Target, the ATP-grasp domain of glutathione synthetase from Prochlorococcus marinus subsp. pastoris: KLGALRYSHLMAPTIVASKVKDLINFAQINHDVVVKPLGGKGGQGVIRLTKDSPGIKAMIELITSQEQLPVMMQKFIPEVKEGDKRIIIVNGEPIGSINRIPQGGDFRSNLAMGGKAEKTNLTAKEKKICTELSQHFKDEGLFFVGIDVINEMLSEINVTSPTGLREIETLSNKSVSDKVIEKLL

Starting 70-residue minibinder: MSEEEKIELLERLMALQEKAMKEYGLTFREAEELIRAALKEYMKGNIESFEELDEFAEELFEEFERRNRR

Here is the predicted structure of the unmutated complex.
């Protein structure tokens, strides 16, 4: 997750901090934010806050364990209601994508949380994001990567699972895995 | 191969690439070359299981590390 900060120009405004003062200032500037845990703590602990949320200081203190643990805070992208696109990138080349639509008023769109997959294509801006990330993925040995894009802004880089590959194959009626294997041989 | 087998193969290659670079200190290209060699042996049928694939790839990483460690 921290590796994505070097590409902050591709993302909605983002900060990594532990101090309440810094996080509240970020929320004041950006008005509507999401807070995400770092590392292996509870992967789905994403919380949405606004600059005027009652008890925002106490919530930030809780999330950071009294300023002991850094968290990632990003400007909320309301267009997530229209989808969070997962793009699968192999050896720096985008191979397939799905759009994940959040369900039931929940802003979280990942498929494990009840989001629904739909077929999608890459926009020119999304292709540019993939191109810009290509060298980084190659340099780090991340030849199979999923990235998340909302409203043509990078939201996350995922290197630990090919989440979405099965859904891409199902929705496209084509084997994306054959293409990946071919590129590796 | 079934689609499930292809997906599992890719998951294992991904884990092996990360292991090669993070645990054995290989560069991206070094790891890619060794993993491609293991994949070719798997596709030829000379490696018959994913467990055997993992073992074969790790032997290549260990050998590479031994020859290049200072």
């Amino acid at each position: 997750k921290l590796g994505a900060l070097r590409y902050s120009h591709l993302m909605a405004p983002t900060i990594v901090a532990s101090k309440v003062k810094d996080l509240i200032n970020f929320a004041q500037i950006n008005h509507d934010v999401v807070v995400k845990p770092l590392g292996g703590k509870g992967g789905q602990g994403v919380i949405r806050l606004t600059k005027d949320s009652p008890g925002i200081k106490a919530m930030i203190e809780l999330i950071t364990s009294q300023e002991q643990l850094p968290v990632m805070m990003q400007k909320f992208i309301p267009e997530v209601k229209e989808g969070d696109k997962r793009i699968i990138i192999v050896n720096g080349e985008p191979i397939g994508s799905i759009n994940r639509i959040p369900q039931g008023g929940d802003f979280r769109s990942n498929l494990a949380m009840g989001g629904k997959a739909e077929k999608t294509n890459l926009t020119a801006k999304e292709k540019k994001i993939c191109t810009e990330l290509s060298q980084h993925f190659k340099d780090e040995g991340l030849f199979f990567v999923g990235i998340d894009v909302i409203n043509e802004m990078l939201s996350e880089i995922n290197v630990t699972s090919p989440t979405g590959l099965r859904e891409i194959e199902t929705l496209s009626n084509k084997s994306v895995s054959d293409k990946v294997i071919e590129k590796l041989l | 191969m079934s689609e499930e087998e292809k997906i599992e193969l890719l998951e294992r290659l991904m884990a092996l690439q990360e292991k090669a670079m993070k645990e054995y200190g290989l560069t991206f290209r070094e790891a890619e070359e060794l993993i491609r060699a293991a994949l070719k042996e798997y596709m030829k049928g000379n490696i018959e299981s994913f467990e055997e694939l993992d073992e074969f790839a790790e032997e290549l990483f260990e050998e590479f590390e031994r020859r290049n460690r200072r």

The site combined a hydrophobic patch on the target (Phe143, Phe144, Val180, Ile181, Leu184, Leu185) with charged neighbors such as Arg166, Glu169 and Asp178. The binder covered it with its first two helices. All structures and binding changes described here were computed, and none was checked by experiment.

The first variant, glutamate 3 to glutamine with leucine 13 to isoleucine, was predicted to be neutral. The binder's Glu3 had sat near the like charges of target Glu169 and Asp178. Gln3 hydrogen-bonded to Glu169 instead, but lost the bond to target Ser177 as the pose shifted. Position 13 stayed peripheral, and the starting sequence remained the working design.

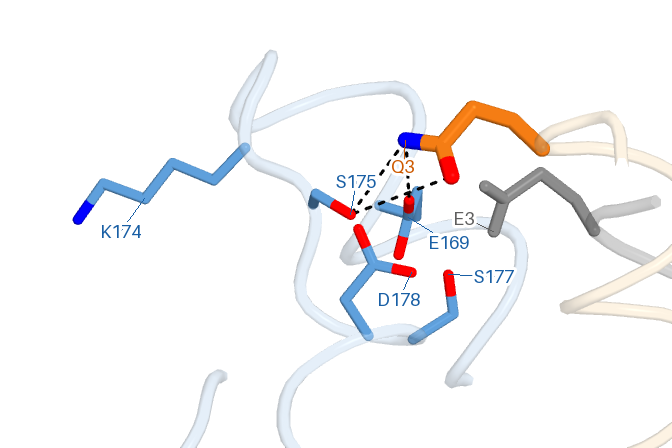
Glutamate 3 to glutamine near target Glu169, Ser175 and Ser177, with the old side chain gray, the new one orange and target residues blue. Here and below, any dashes link polar atoms that lie close in one sampled model; some don't hold up in repeat predictions, and the text doesn't count them.

Glutamate 3 to glycine with lysine 6 to methionine was inferior by the score, and the binder could not be placed reliably. Glycine gave up the side chain that reached target Ser175 and Ser177, while methionine could not keep Lys6's salt bridge to target Asp178.

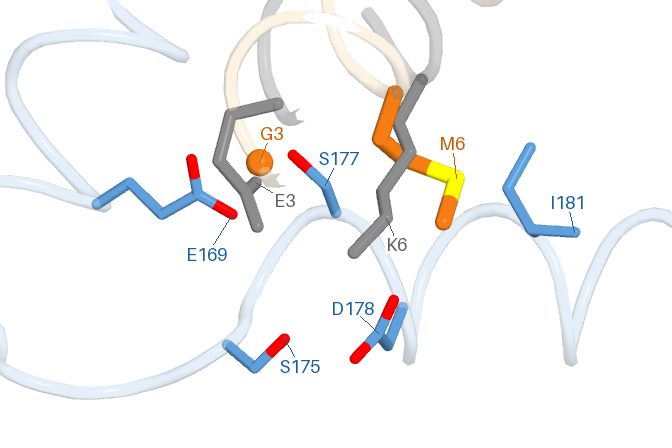
Glutamate 3 to glycine and lysine 6 to methionine, with target Ser175, Ser177 and Asp178.

Isoleucine 7 to valine with glutamine 17 to asparagine was predicted to be neutral. In a shifted pose, Val7 touched target Glu169 as well as Arg166, and Asn17 traded target Gly141 and Phe143 for Phe144. Gains and losses apparently canceled.

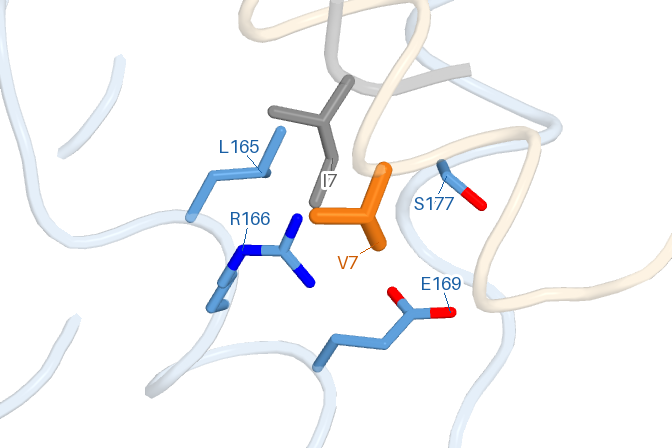
Isoleucine 7 to valine beside target Arg166 and Glu169.

Leucine 9 to asparagine with glutamine 17 to isoleucine was predicted to be deleterious, and no dependable pose emerged. Leu9 had only grazed target Ile181, and Gln17 had rested on target Gly141 and Phe143. Those contacts explained little, although asparagine favors helices less than leucine does.

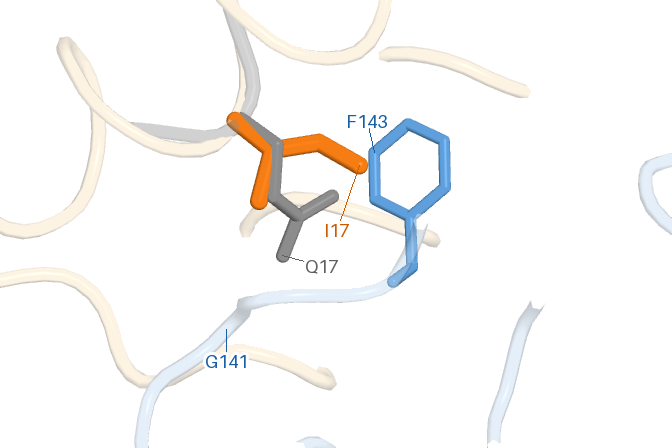
Glutamine 17 to isoleucine, overlaid on the earlier pose, near target Gly141 and Phe143.

Lysine 6 to serine with leucine 39 to isoleucine was expected to give a weaker binder, again with uncertain placement. Serine was probably too short to replace Lys6 against target Asp178 and Ile181. Isoleucine also altered the shape presented to target Leu184 and Leu185.

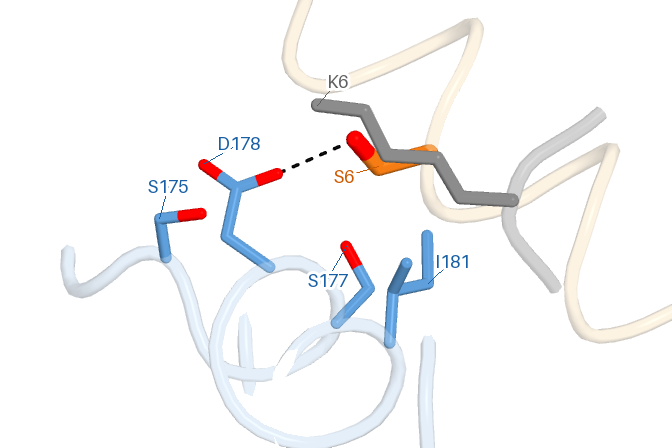
Lysine 6 to serine near target Ser177, Asp178 and Ile181.

Leucine 10 to glutamine with phenylalanine 28 to arginine was predicted to destabilize the complex, leaving its geometry unresolved. Leu10 had lain against target Val180 and Ile181, and Phe28 against target Phe143. Putting polar groups at both hydrophobic contacts was the likely cost.

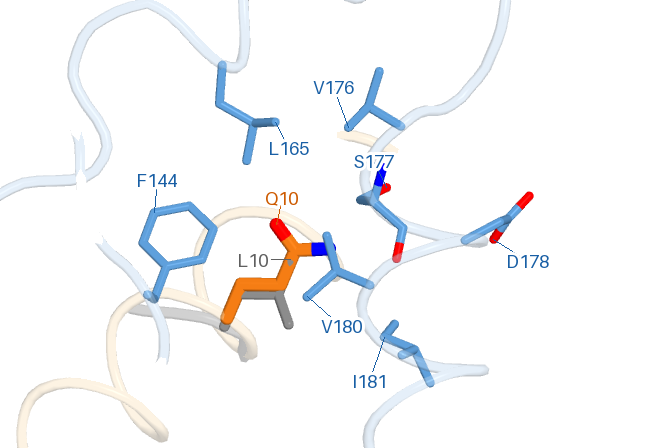
Leucine 10 to glutamine, overlaid on the earlier pose, near target Val180 and Ile181.

Leucine 10 to isoleucine with leucine 39 to phenylalanine was far superior by the score and became the working design. Ile10 kept leucine's partners and added target Leu165, while the larger Phe39 reached target Ile181 as well as Leu184 and Leu185. The pose shifted, and binder Glu11 gained a salt bridge to target Arg166. That bridge and the Leu165 contact had also appeared in both neutral variants, so fuller packing at 39 was an attractive explanation, though neither swap was tested alone.

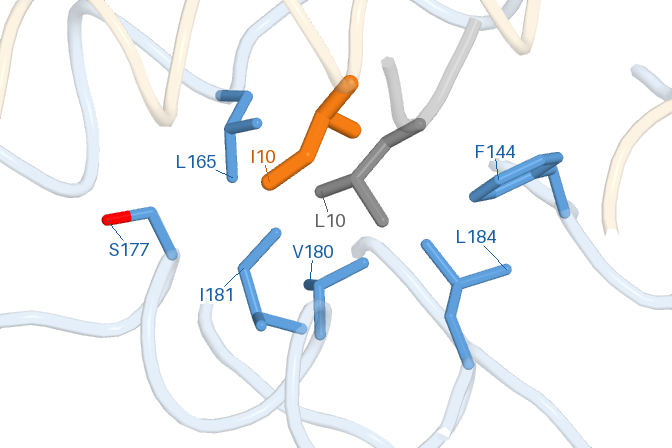
Leucine 10 to isoleucine among target Leu165, Val180 and Ile181.

Glutamate 18 to glutamine with arginine 36 to methionine was predicted to be strongly deleterious and yielded no trustworthy pose. In the working design, Glu18 paired with target Lys41 and hydrogen-bonded to Ser161, while Arg36 bonded to the backbone of target Lys183 and Leu184. The swaps removed the charge for the salt bridge and the donors for those backbone bonds.

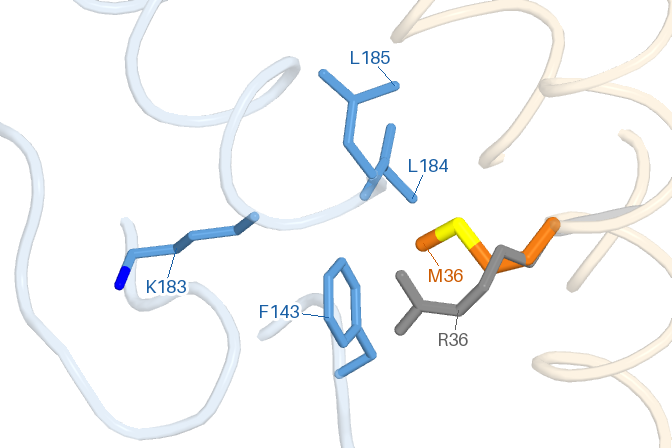
Arginine 36 to methionine, overlaid on the earlier pose, near target Lys183 and Leu184.

Phenylalanine 28 to methionine with arginine 36 to histidine was expected to be a much weaker binder. Phe28 had come to rest on target Leu142 and Val159, but methionine held only Leu142. The shorter His36 kept the backbone bond to target Leu184, losing its packing there and the bond to Lys183. New contacts elsewhere apparently did not compensate.

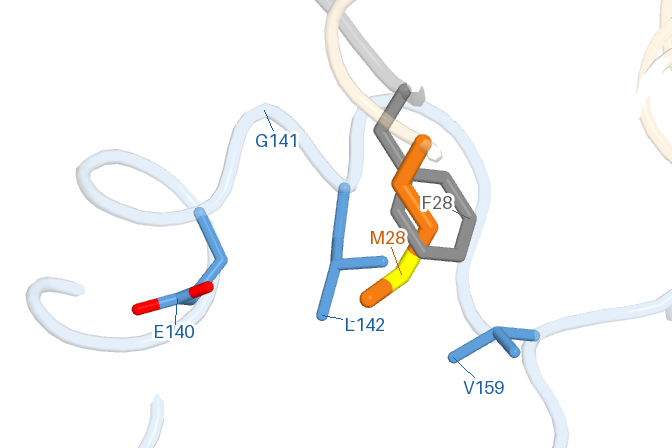
Phenylalanine 28 to methionine beside target Leu142 and Val159.

Isoleucine 10 to methionine with methionine 14 to threonine was far inferior by the score, with no reliable placement. Flexible methionine may have fitted less snugly among target Leu165, Val180 and Ile181. Threonine probably lacked Met14's reach to target Phe144.

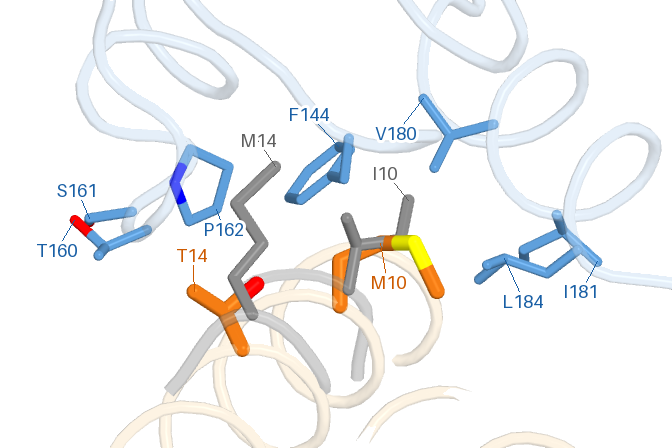
Isoleucine 10 to methionine and methionine 14 to threonine, with target Phe144, Ser161, Val180 and Ile181.

Phenylalanine 28 to tyrosine with phenylalanine 39 to tyrosine was predicted to destabilize the complex greatly. Tyr28 gained a hydrogen bond to the backbone of target Phe143 but left Val159, and Tyr39 lost target Ile181. Binder Met14 and Glu18 also lost their bonds to target Ser161. The added hydroxyls seemed to cost more in fit than they returned.

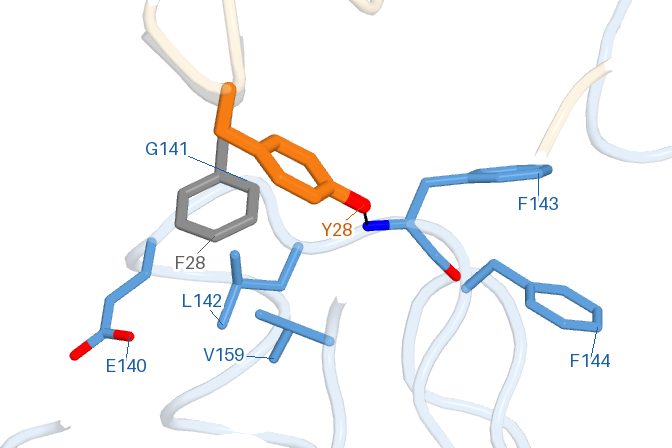
Phenylalanine 28 to tyrosine near target Leu142, Phe143 and Val159.

Glutamate 4 to glutamine with glutamate 32 to proline was predicted to be deleterious. Uncharged Gln4 lost the salt bridge to target Arg166. Pro32 still touched target Phe143, but proline tends to distort a helix, which might explain why nearby binder Arg36 released target Lys183.

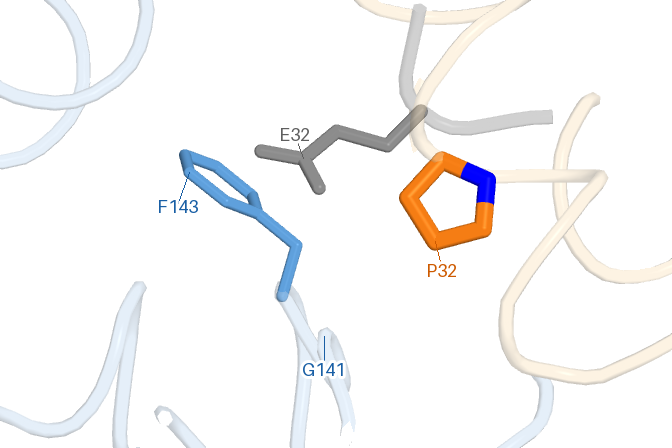
Glutamate 32 to proline beside target Gly141 and Phe143.

Arginine 36 to leucine with phenylalanine 39 to tryptophan was expected to bind far more weakly, and its pose was uncertain. Leucine could not supply arginine's hydrogen bonds to the target backbone, and tryptophan may have been too bulky against target Ile181, Leu184 and Leu185.

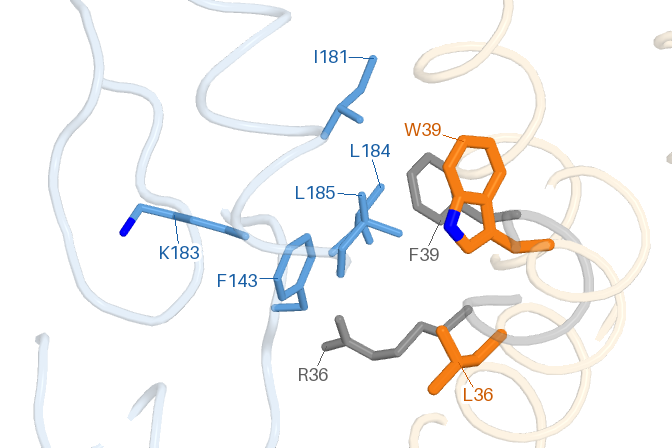
Arginine 36 to leucine and phenylalanine 39 to tryptophan, with target Ile181, Lys183, Leu184 and Leu185.

Glutamate 3 to arginine with isoleucine 47 to leucine was predicted to be neutral and was not kept. Arg3 turned repulsion from target Glu169 into a salt bridge but gave up the bonds to target Ser175 and Ser177, plausibly an even trade. Position 47, in a loop, made no lasting target contact either way.

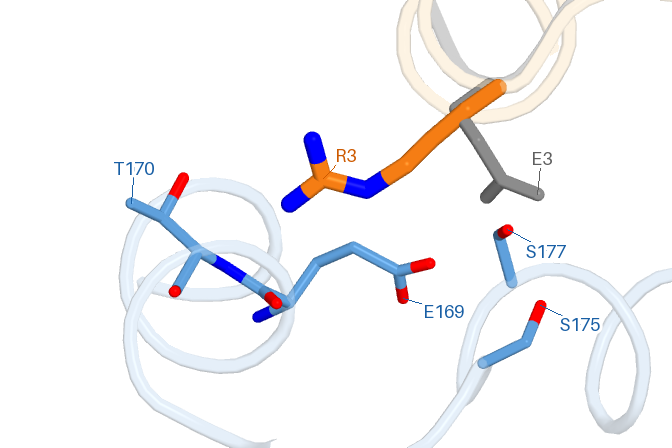
Glutamate 3 to arginine near target Glu169, Ser175 and Ser177.

Glutamate 4 to alanine with glutamate 18 to glutamine was predicted to be highly deleterious, and the binder had no well-defined position. The swaps removed the partners of target Arg166 and Lys41 together, so either salt bridge, or both, could have mattered.

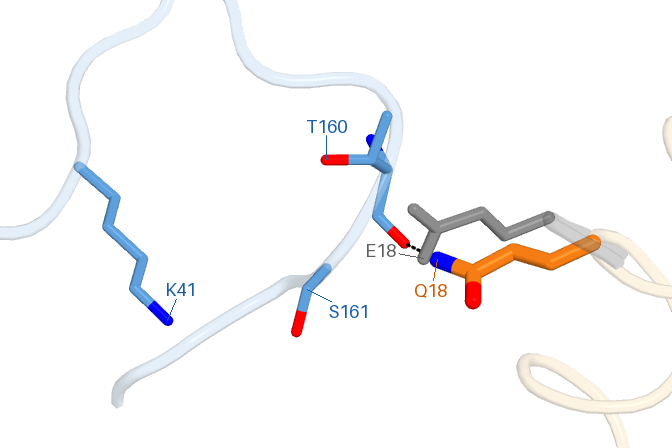
Glutamate 18 to glutamine near target Lys41, Thr160 and Ser161.

Glutamine 17 to isoleucine with glutamate 18 to glutamine was much inferior by the score and also lacked a credible pose. Gln17 only brushed the target in the working design, which pointed toward the lost pairing of Glu18 with target Lys41. However, Ile17 had appeared in an earlier inferior variant too.

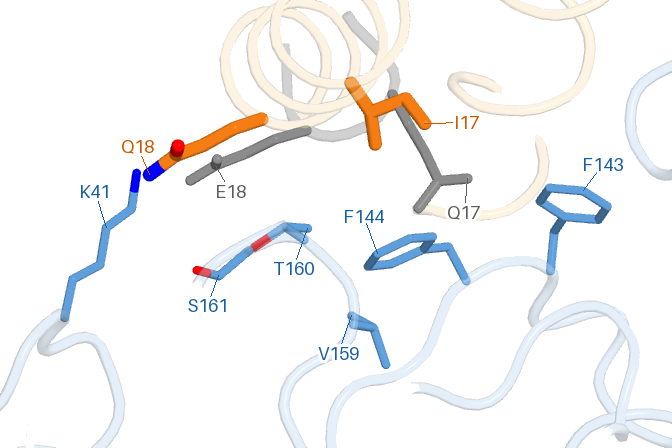
Glutamine 17 to isoleucine and glutamate 18 to glutamine, with target Lys41, Phe143 and Ser161.

Glutamate 32 to valine with glutamate 65 to alanine was predicted to be beneficial and became the working design. Val32 kept the contact with target Phe143, plausibly suiting the ring better than a charged side chain, and binder Leu13 settled against target Leu184. Position 65, in the third helix, had no persistent target contact, though an indirect contribution could not be excluded.

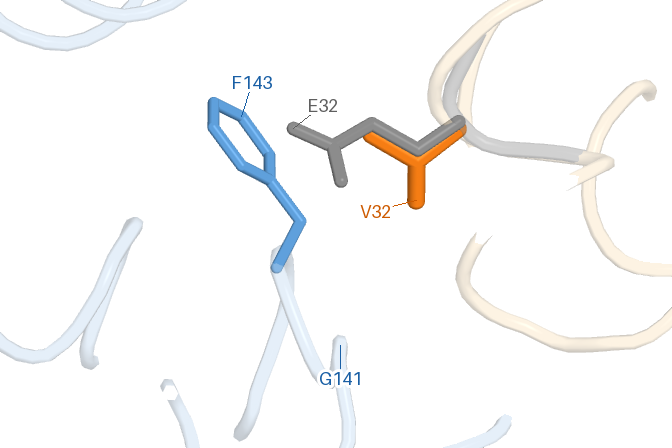
Glutamate 32 to valine beside target Gly141 and Phe143.

That design was the best overall. It carried Ile10, Val32, Phe39 and Ala65, had a confidently modeled interface, and was expected to be a much stronger binder than the start.

Final sequence: MSEEEKIELIERLMALQEKAMKEYGLTFREAVELIRAAFKEYMKGNIESFEELDEFAEELFEEFARRNRR

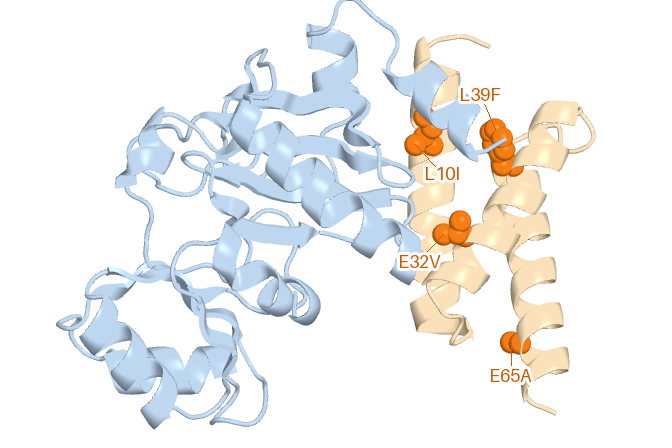
The final complex, with the target pale blue, the binder pale orange and the changed side chains as orange spheres.

Because the swaps came in pairs, each positional preference remained an inference. The predictions favored a close-fitting hydrophobic center on the binder: isoleucine at 10 against target Leu165, Val180 and Ile181, phenylalanine at 39 across Ile181, Leu184 and Leu185, and phenylalanine at 28 on Leu142 and Val159. Binder Met14 and Val32 covered target Phe144 and Phe143, respectively.

Around that center, the predictions favored keeping binder Glu4, Lys6 and Glu18 opposite target Arg166, Asp178 and Lys41, and binder Arg36 against the target backbone at 183 to 185. Position 3 tolerated glutamate, glutamine or arginine. They argued against neutralizing those charged anchors, putting polar groups at 10, 28 or 39, enlarging 39 beyond phenylalanine, or placing proline in the second helix.